# A nanobody against the helical face of a DUF4258 protein

A phenylalanine sits amid charged and polar side chains on a largely helical face of the target, a DUF4258 domain-containing protein from a Candidatus Aenigmatarchaeota archaeon. The binder modelled against this face is a nanobody (VHH) of 113 residues.

Target sequence: MIIGTMIKKKLDEESFYQKLRNYTRDKIECTPHSFFRFSEEQRKRFNCDFARDILLNRKPILAGLQYNGNYALFYDFEDNKLLRIMIIFISGRIRVLTFYTIEKHQLPKL

Starting nanobody: EVQLVESGGGVVQPGGSLRLSCVASRIVGRLKYMAWYRQTPGNQRDWLATISSGGNTNYADSVKGRFTVSRDNAKNTVYLQMNSLRPEDTALYYCRDFIRLYWGQGTLVTVSS

The two are predicted to dock like this:
């Protein structure tokens, strides 16, 4: 069991969303690892620009602080899927650590 | 209610061109991460192209080099320029707002002699 990625506490989604909206698009960064679960073809759609637009323009349906200090964010998506985006705040920026789809039944029950 | 309106579909001969438009109709908000899809009967909608808020584009391999997505922020409109059309491009074409998860109603493109 990887305890660090378990959600330590649920956050207020509206308040957290307003915190994210204080950042400009250029302050949201990704790494080569951010999209590792997507195929090359999928990464044409699921890329850093998409992550930036989601983070800045949608309220998550669930926001959680993980034991490792990272934030797990969940958003409704098409076809009974969710978007899962894991981020950290670092040096005045948002870093997207991972981004992938999950099935709706995989939403953490808190 | 209808949030996105596609237009510009029609009948065209193989090798021809069409330009599709997608505009937000009612509640005025800036178009953000937008995509074009198409659908043939009995099949799922196929992703074709995306354009980000910043104007960056990506294309499915099946249309790369023939289709171009662009945006005009002053008109709050996204376009799909389709060149070198083939009979297999015949489909109902949709724009989608990936942020609000809206679909348009679609515009029909028929490529036939």

Residues are numbered sequentially along each chain, without an antibody numbering scheme. All structures and changes in binding are computed, and none is confirmed by measurement.

## The loops around target D49 and F50

The N56D mutant looks, in the prediction, like a far worse binder than the starting design. In CDR2, binder N56 hydrogen-bonds to target D49, whereas the mutant has no reliable bound arrangement. Replacing the amide with a carboxylate probably removes a donor and brings like charges together.

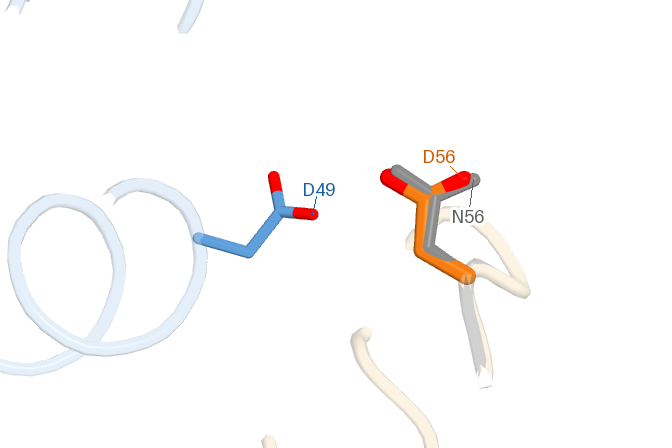
N56D beside target D49, overlaid on the earlier pose, with the old side chain gray, the new one orange and the target blue. In every panel, a dashed line is a polar contact in that particular model; the description keeps to bonds found in a majority of the models.

The substitution F98Y is made in CDR3, and the predicted outcome is a steep decline in binding. Binder F98 rests against target F50, the phenylalanine of the site, but the tyrosine mutant cannot be placed with confidence. The original contact does not explain why an added hydroxyl costs so much.

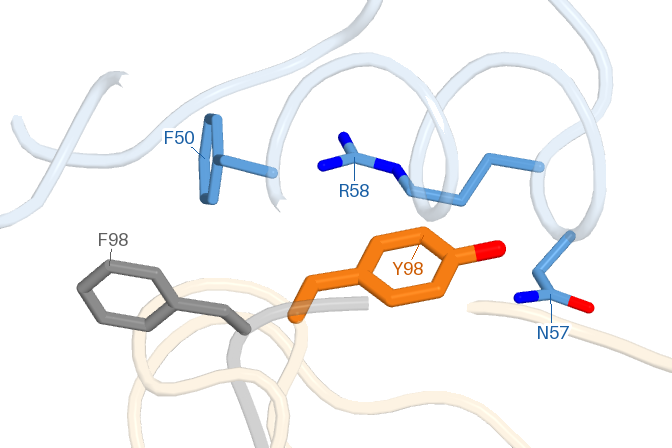
F98Y with target F50, N57 and R58.

The Y33W+I99R mutant is expected to bind far more weakly than the running best, still the starting design. In CDR1, binder Y33 hydrogen-bonds to target N47 and the R45 backbone while lying across D49, F50 and D53. In CDR3, binder I99 fits against target D53, I54, N57 and R58. No convincing complex forms with both replaced. The lost hydroxyl, the larger ring or a positive charge near target R58 could each be responsible.

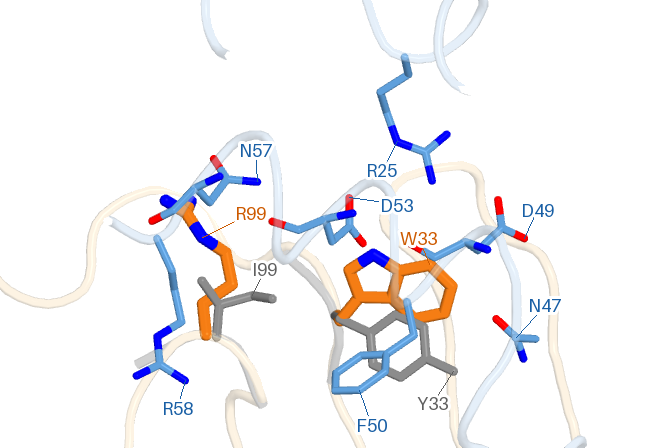
Y33W+I99R overlaid on the earlier pose, with target N47, D49, F50, D53 and R58.

## The edge at target N57 and R58

Incorporating K32L is predicted to raise affinity. This CDR1 position touches target N57 as either lysine or leucine. Nearby, binder F98 gains contact with target F46, and binder I99 exchanges target N57 for F50. Leucine may offer nonpolar packing without a charge to accommodate, letting CDR3 settle toward the target's aromatic residues. K32L is carried forward.

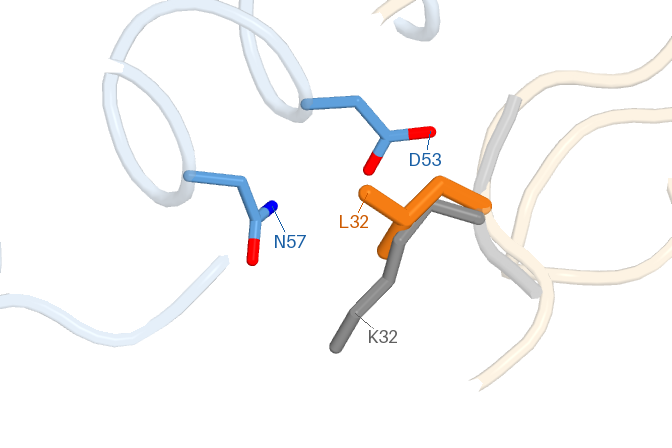
K32L with target D53 and N57.

The R100M mutant looks like a worse binder than the running best in the model. Binder R100, in CDR3, has no persistent partner on the target, while methionine reaches target R58. That added contact does not account for the decline, and the arginine stays.

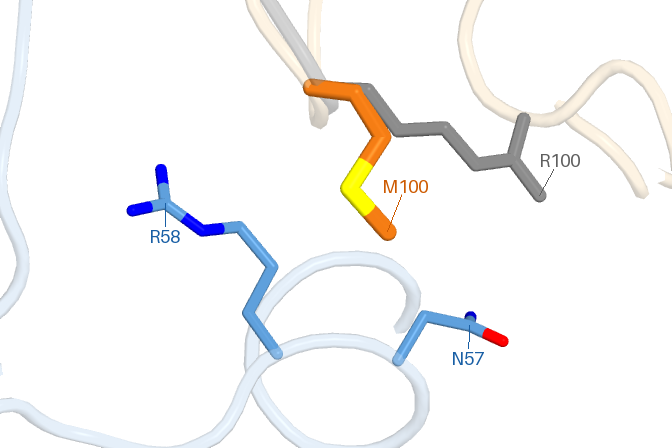
R100M with target N57 and R58.

With L32D, the computed outcome is a large drop in binding. Aspartate still meets target N57, and binder N56 and I99 gain some packing, but binder F98 loses target R45. A plausible cost is the negative charge placed near target D53.

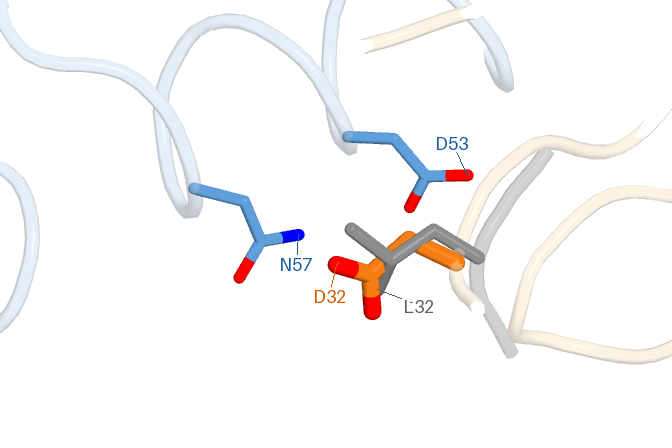
L32D with target D53 and N57.

## From target R25 across the central helices

The G54V+F98Y mutant is expected to bind more strongly than the running best. In CDR2, binder G54 only grazes target R25, whereas valine packs against it. Binder Y98 keeps the ring's contacts with target R45 and F50, gives up F46 and F77, and adds a hydrogen bond to R45. Further hydrogen bonds appear from binder T50 to the target K44 backbone and from binder S52 to target D49.

Since F98Y alone fares badly in the starting design, the valine may steady an arrangement in which the hydroxyl finds a partner. Both substitutions join K32L in the running best.

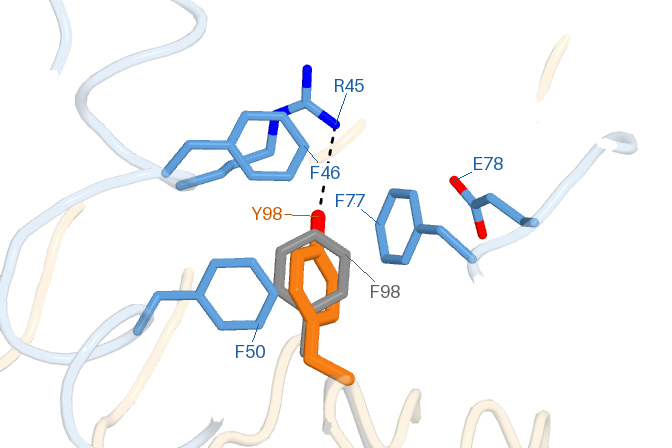
F98Y with target R45, F46, F50, F77 and E78.

Incorporating S52G+R96Q is predicted to reduce affinity sharply. Binder S52 hydrogen-bonds to target D49, and binder R96, in CDR3, forms a salt bridge with target E78. The mutant lacks both the hydroxyl and the charge that complement these acids, and it finds no dependable pose. The two effects cannot be separated.

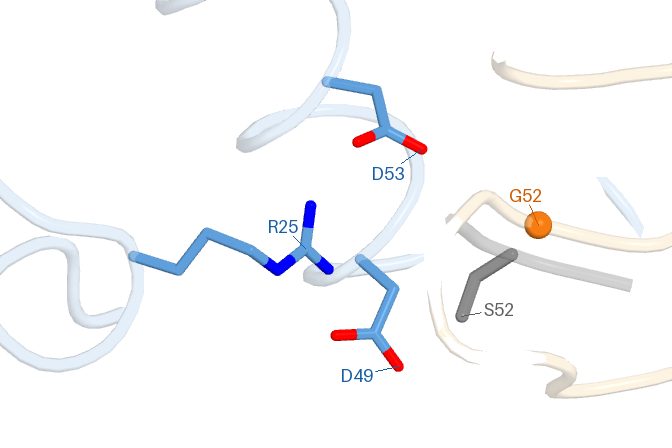
S52G with target R25, D49 and D53.

As modelled, I99T looks like a much poorer binder than the running best. Binder I99 spans target F50, D53, I54, N57 and R58. Threonine retains only the packing and backbone hydrogen bond with R58, and binder S53 loses its bond to target R25. Although branched like isoleucine, threonine seems too small and polar for this patch.

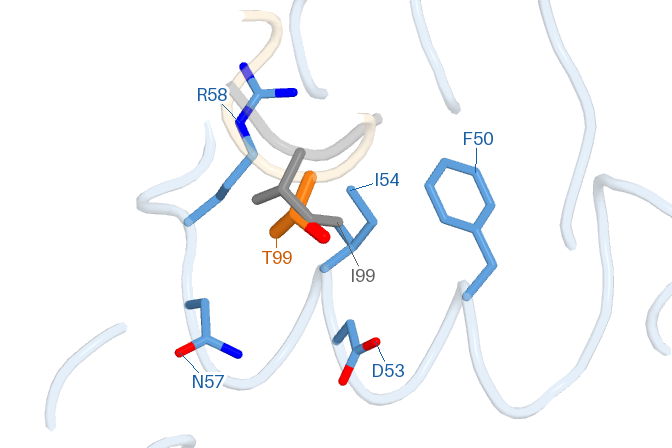
I99T with target F50, D53, I54, N57 and R58.

## The surface around target R45

The binder receives Y98H, and the predicted result is a decline in binding. Tyrosine bonds to target R45 and packs against R45 and F50, while histidine merely brushes target F50 and I54. Binder T50 also loses its bond to the target K44 backbone. The smaller, more polar ring probably cannot cover the same surface.

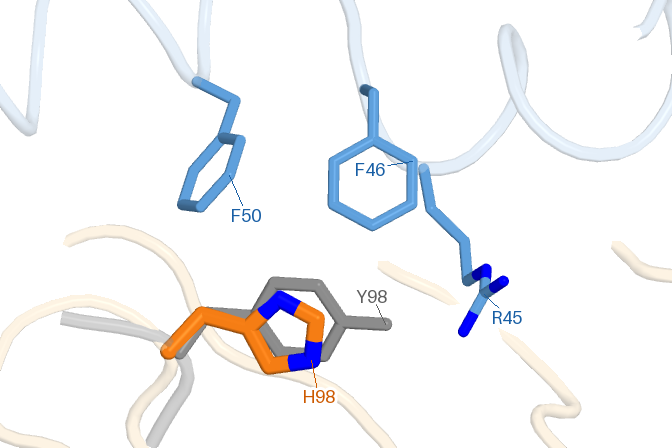
Y98H with target R45, F46 and F50.

The T50E mutant is expected to show weaker binding than the running best. In CDR2, binder T50 bonds to the target K44 backbone and leans on R45. Glutamate instead forms a salt bridge with R45, but binder Y33 loses its hydrogen bonds to target N47 and the R45 backbone, along with its packing on D49. The new charge pair appears to displace interactions worth more than itself.

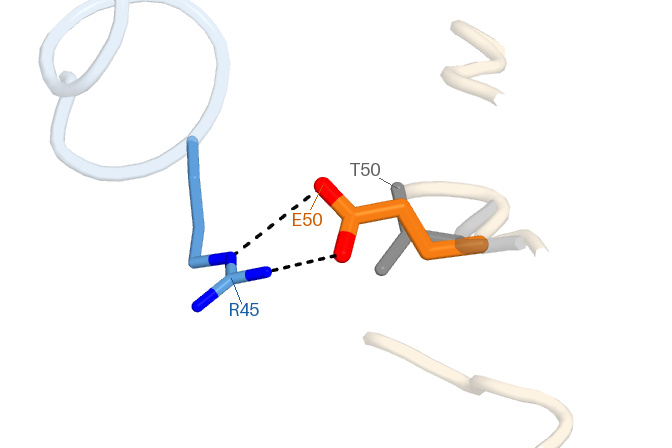
T50E beside target R45, with the old binder overlaid on the new pose.

## Packing near target N57 and R25

Introducing L32G is computed to lower affinity. Leucine lies against target N57, whereas glycine makes no lasting contact. Binder Y98 loses its packing on target R45 and binder I99 loses target F50, although CDR3 gains contacts with target R58, D76 and F77. The leucine may therefore help position the neighbouring loop as well as touch the target.

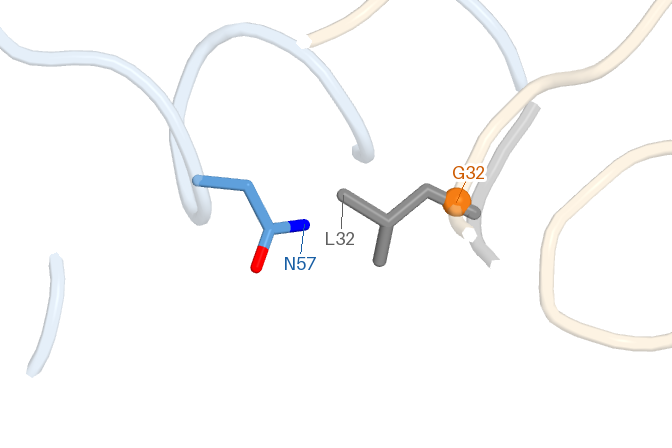
L32G with target N57.

The I99K mutant looks far worse than the running best in predicted binding. The broad contact of binder I99 with the target, from F50 to R58, gives way to an uncertain pose. Lysine would put a charge against target F50 and I54 and close to R58, which is probably unfavorable on both counts.

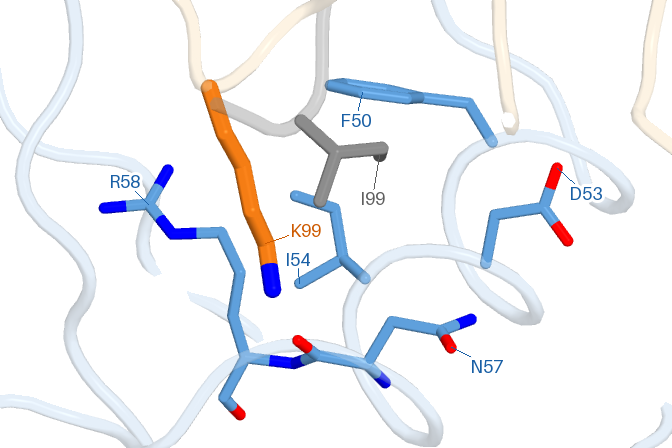
I99K overlaid on the earlier pose, with target F50, D53, I54, N57 and R58.

The reversion V54G is made, and the modelled outcome is a severe loss of binding. Without the valine that packs against target R25, no well-defined complex emerges. This mutant isolates binder V54 as important when Y98 is present, perhaps through its packing or by stiffening CDR2. It does not show what valine would contribute alongside the original F98.

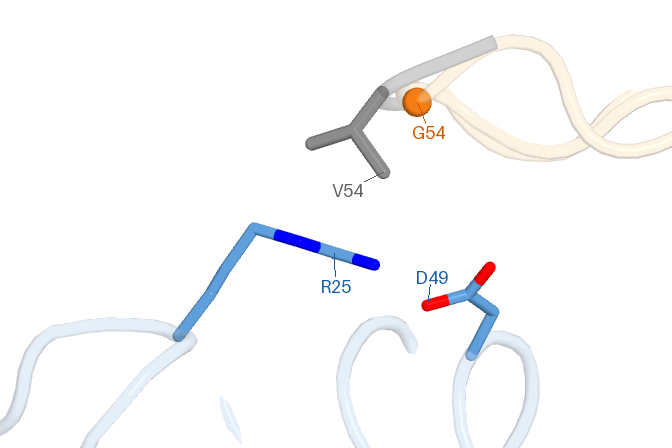
V54G with target R25 and D49.

The I99P mutant is expected to bind much more weakly than the running best. Besides its side-chain packing, binder I99 makes a backbone hydrogen bond to target R58, and the proline mutant has no trustworthy placement. Proline both shortens the side chain's reach and constrains the backbone, so it could disturb either interaction.

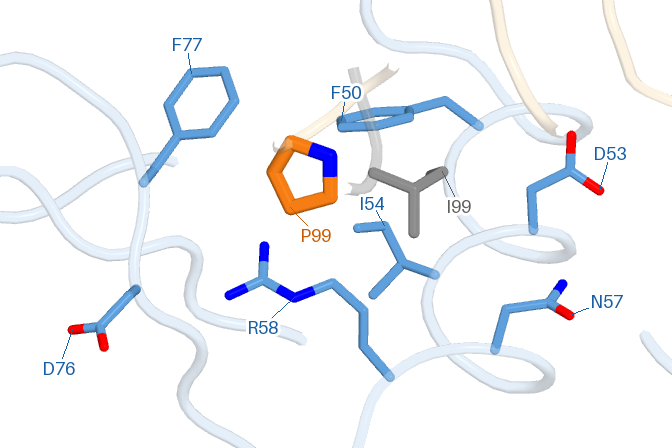
I99P overlaid on the earlier pose, with target F50, I54, R58 and their neighbours.

## CDR2 and CDR3 along target D53 to R58

Incorporating S53T+Y98Q is predicted to reduce affinity. In CDR2, threonine preserves the hydrogen bonds of binder S53 to target R25 and D53 and adds packing on D53. Binder Q98, however, loses target R45 and scarcely reaches F50, while binder T50 and S52 lose hydrogen bonds. The contacts point to the missing ring, though neither substitution is tested alone.

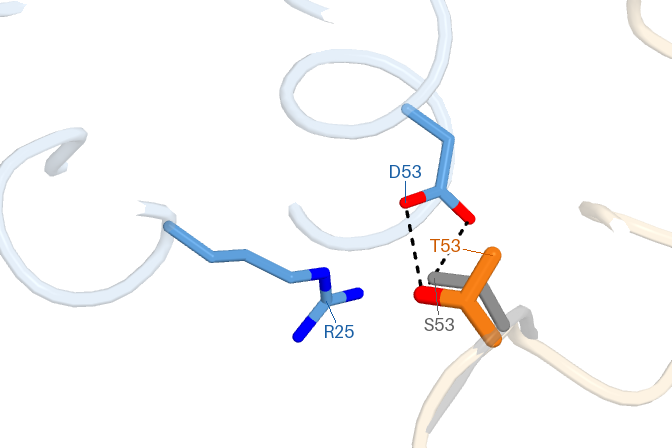
S53T with target R25 and D53.

R100M, now made in the design carrying K32L+G54V+F98Y, looks like a better binder than the running best in the prediction. Neither arginine nor methionine holds a steady target contact here. Elsewhere, binder framework residue Y37 gains a hydrogen bond to target R45, binder Y98 reaches target F77, and binder L101 meets target R58. The benefit seems indirect and, given the earlier decline with the same substitution, dependent on the surrounding sequence. R100M is carried forward.

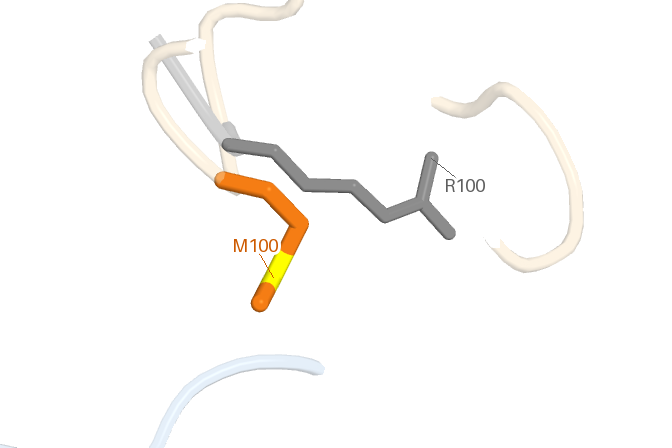
R100M, with no target residue near enough to be drawn.

With S53Q, the computed outcome is a large decline in binding. Binder S53 bonds to target R25 and D53 through its hydroxyl and to D53 through its backbone. Glutamine only skims target R25, D53 and N57, and CDR3 loses packing too. The longer side chain probably cannot fit where the loop approaches the target so closely.

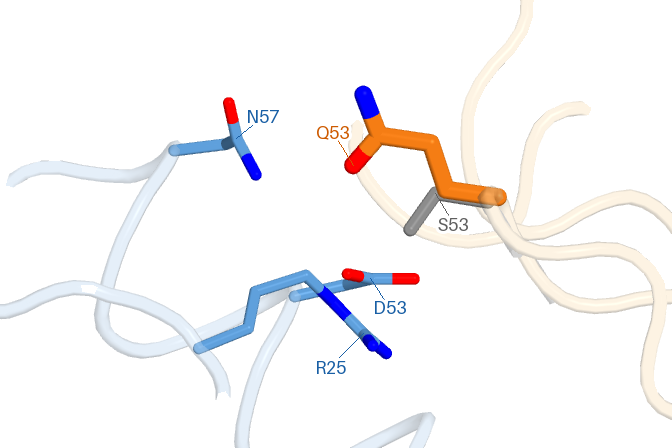
S53Q with target R25, D53 and N57.

The I99L mutant is expected to bind more weakly than the running best. Leucine keeps target D53, I54, N57 and R58, including the backbone hydrogen bond, but misses F50. Binder Y59, Y98 and L101 also lose contacts with target K44, F77 and R58, respectively. Because the two side chains are isomers, shape appears to matter here as well as hydrophobicity.

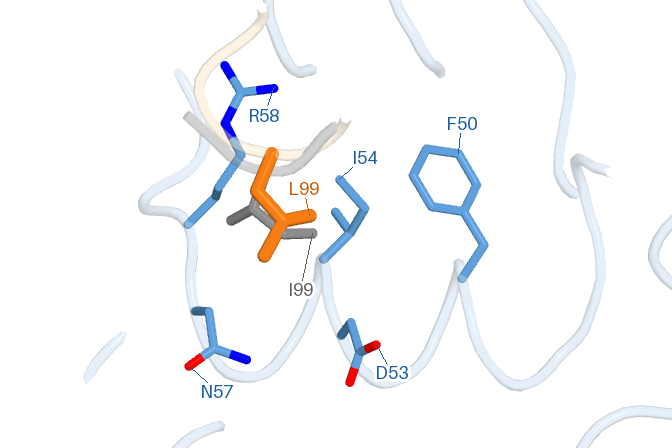
I99L with target F50, D53, I54, N57 and R58.

## The interface as a whole

The best design overall is K32L+G54V+F98Y+R100M. It is predicted to bind far better than the starting nanobody, and its interface is modelled with confidence.

Final sequence: EVQLVESGGGVVQPGGSLRLSCVASRIVGRLLYMAWYRQTPGNQRDWLATISSVGNTNYADSVKGRFTVSRDNAKNTVYLQMNSLRPEDTALYYCRDYIMLYWGQGTLVTVSS

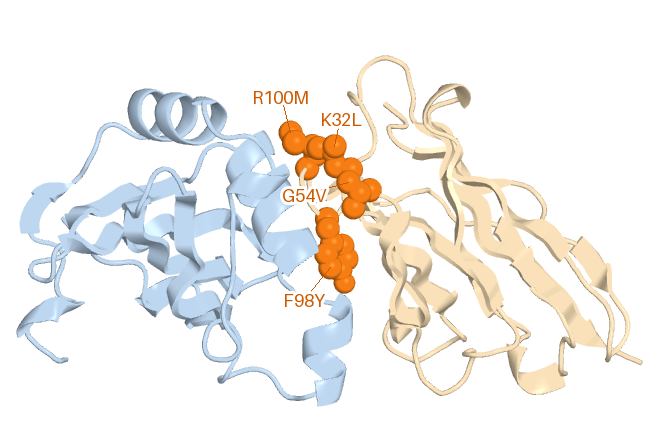
The final complex, with the target pale blue, the binder pale orange and the side chains that differ from the start as orange spheres.

The predictions favor a binder that covers target F50 and its neighbours with closely fitted nonpolar groups. At binder position 99, isoleucine outperforms every replacement tried, even leucine. Position 98 suits a large aromatic ring, with tyrosine bonding to target R45 provided that binder V54 is present against target R25. Leucine is preferred at binder position 32, beside target N57, and methionine helps at position 100 only in the design that already has V54 and Y98.

Around this packing, the models favor neutral hydrogen-bonding side chains on the binder: a small hydroxyl at 53 for target R25 and D53, asparagine at 56 for target D49, and threonine at 50 for the target K44 backbone. Binder Y33 ties target R45 and N47 to the central patch, while binder W47, N58, Y59 and D61 engage target K44, although none of these is varied on its own.

The predictions disfavor acids at binder positions 32, 50 and 56, glycine at 32 or 54, a long side chain at 53, smaller polar residues at 98, and polarity, charge or proline at 99. They also caution against valuing a new contact in isolation, since even a salt bridge can accompany weaker predicted binding when established hydrogen bonds are lost.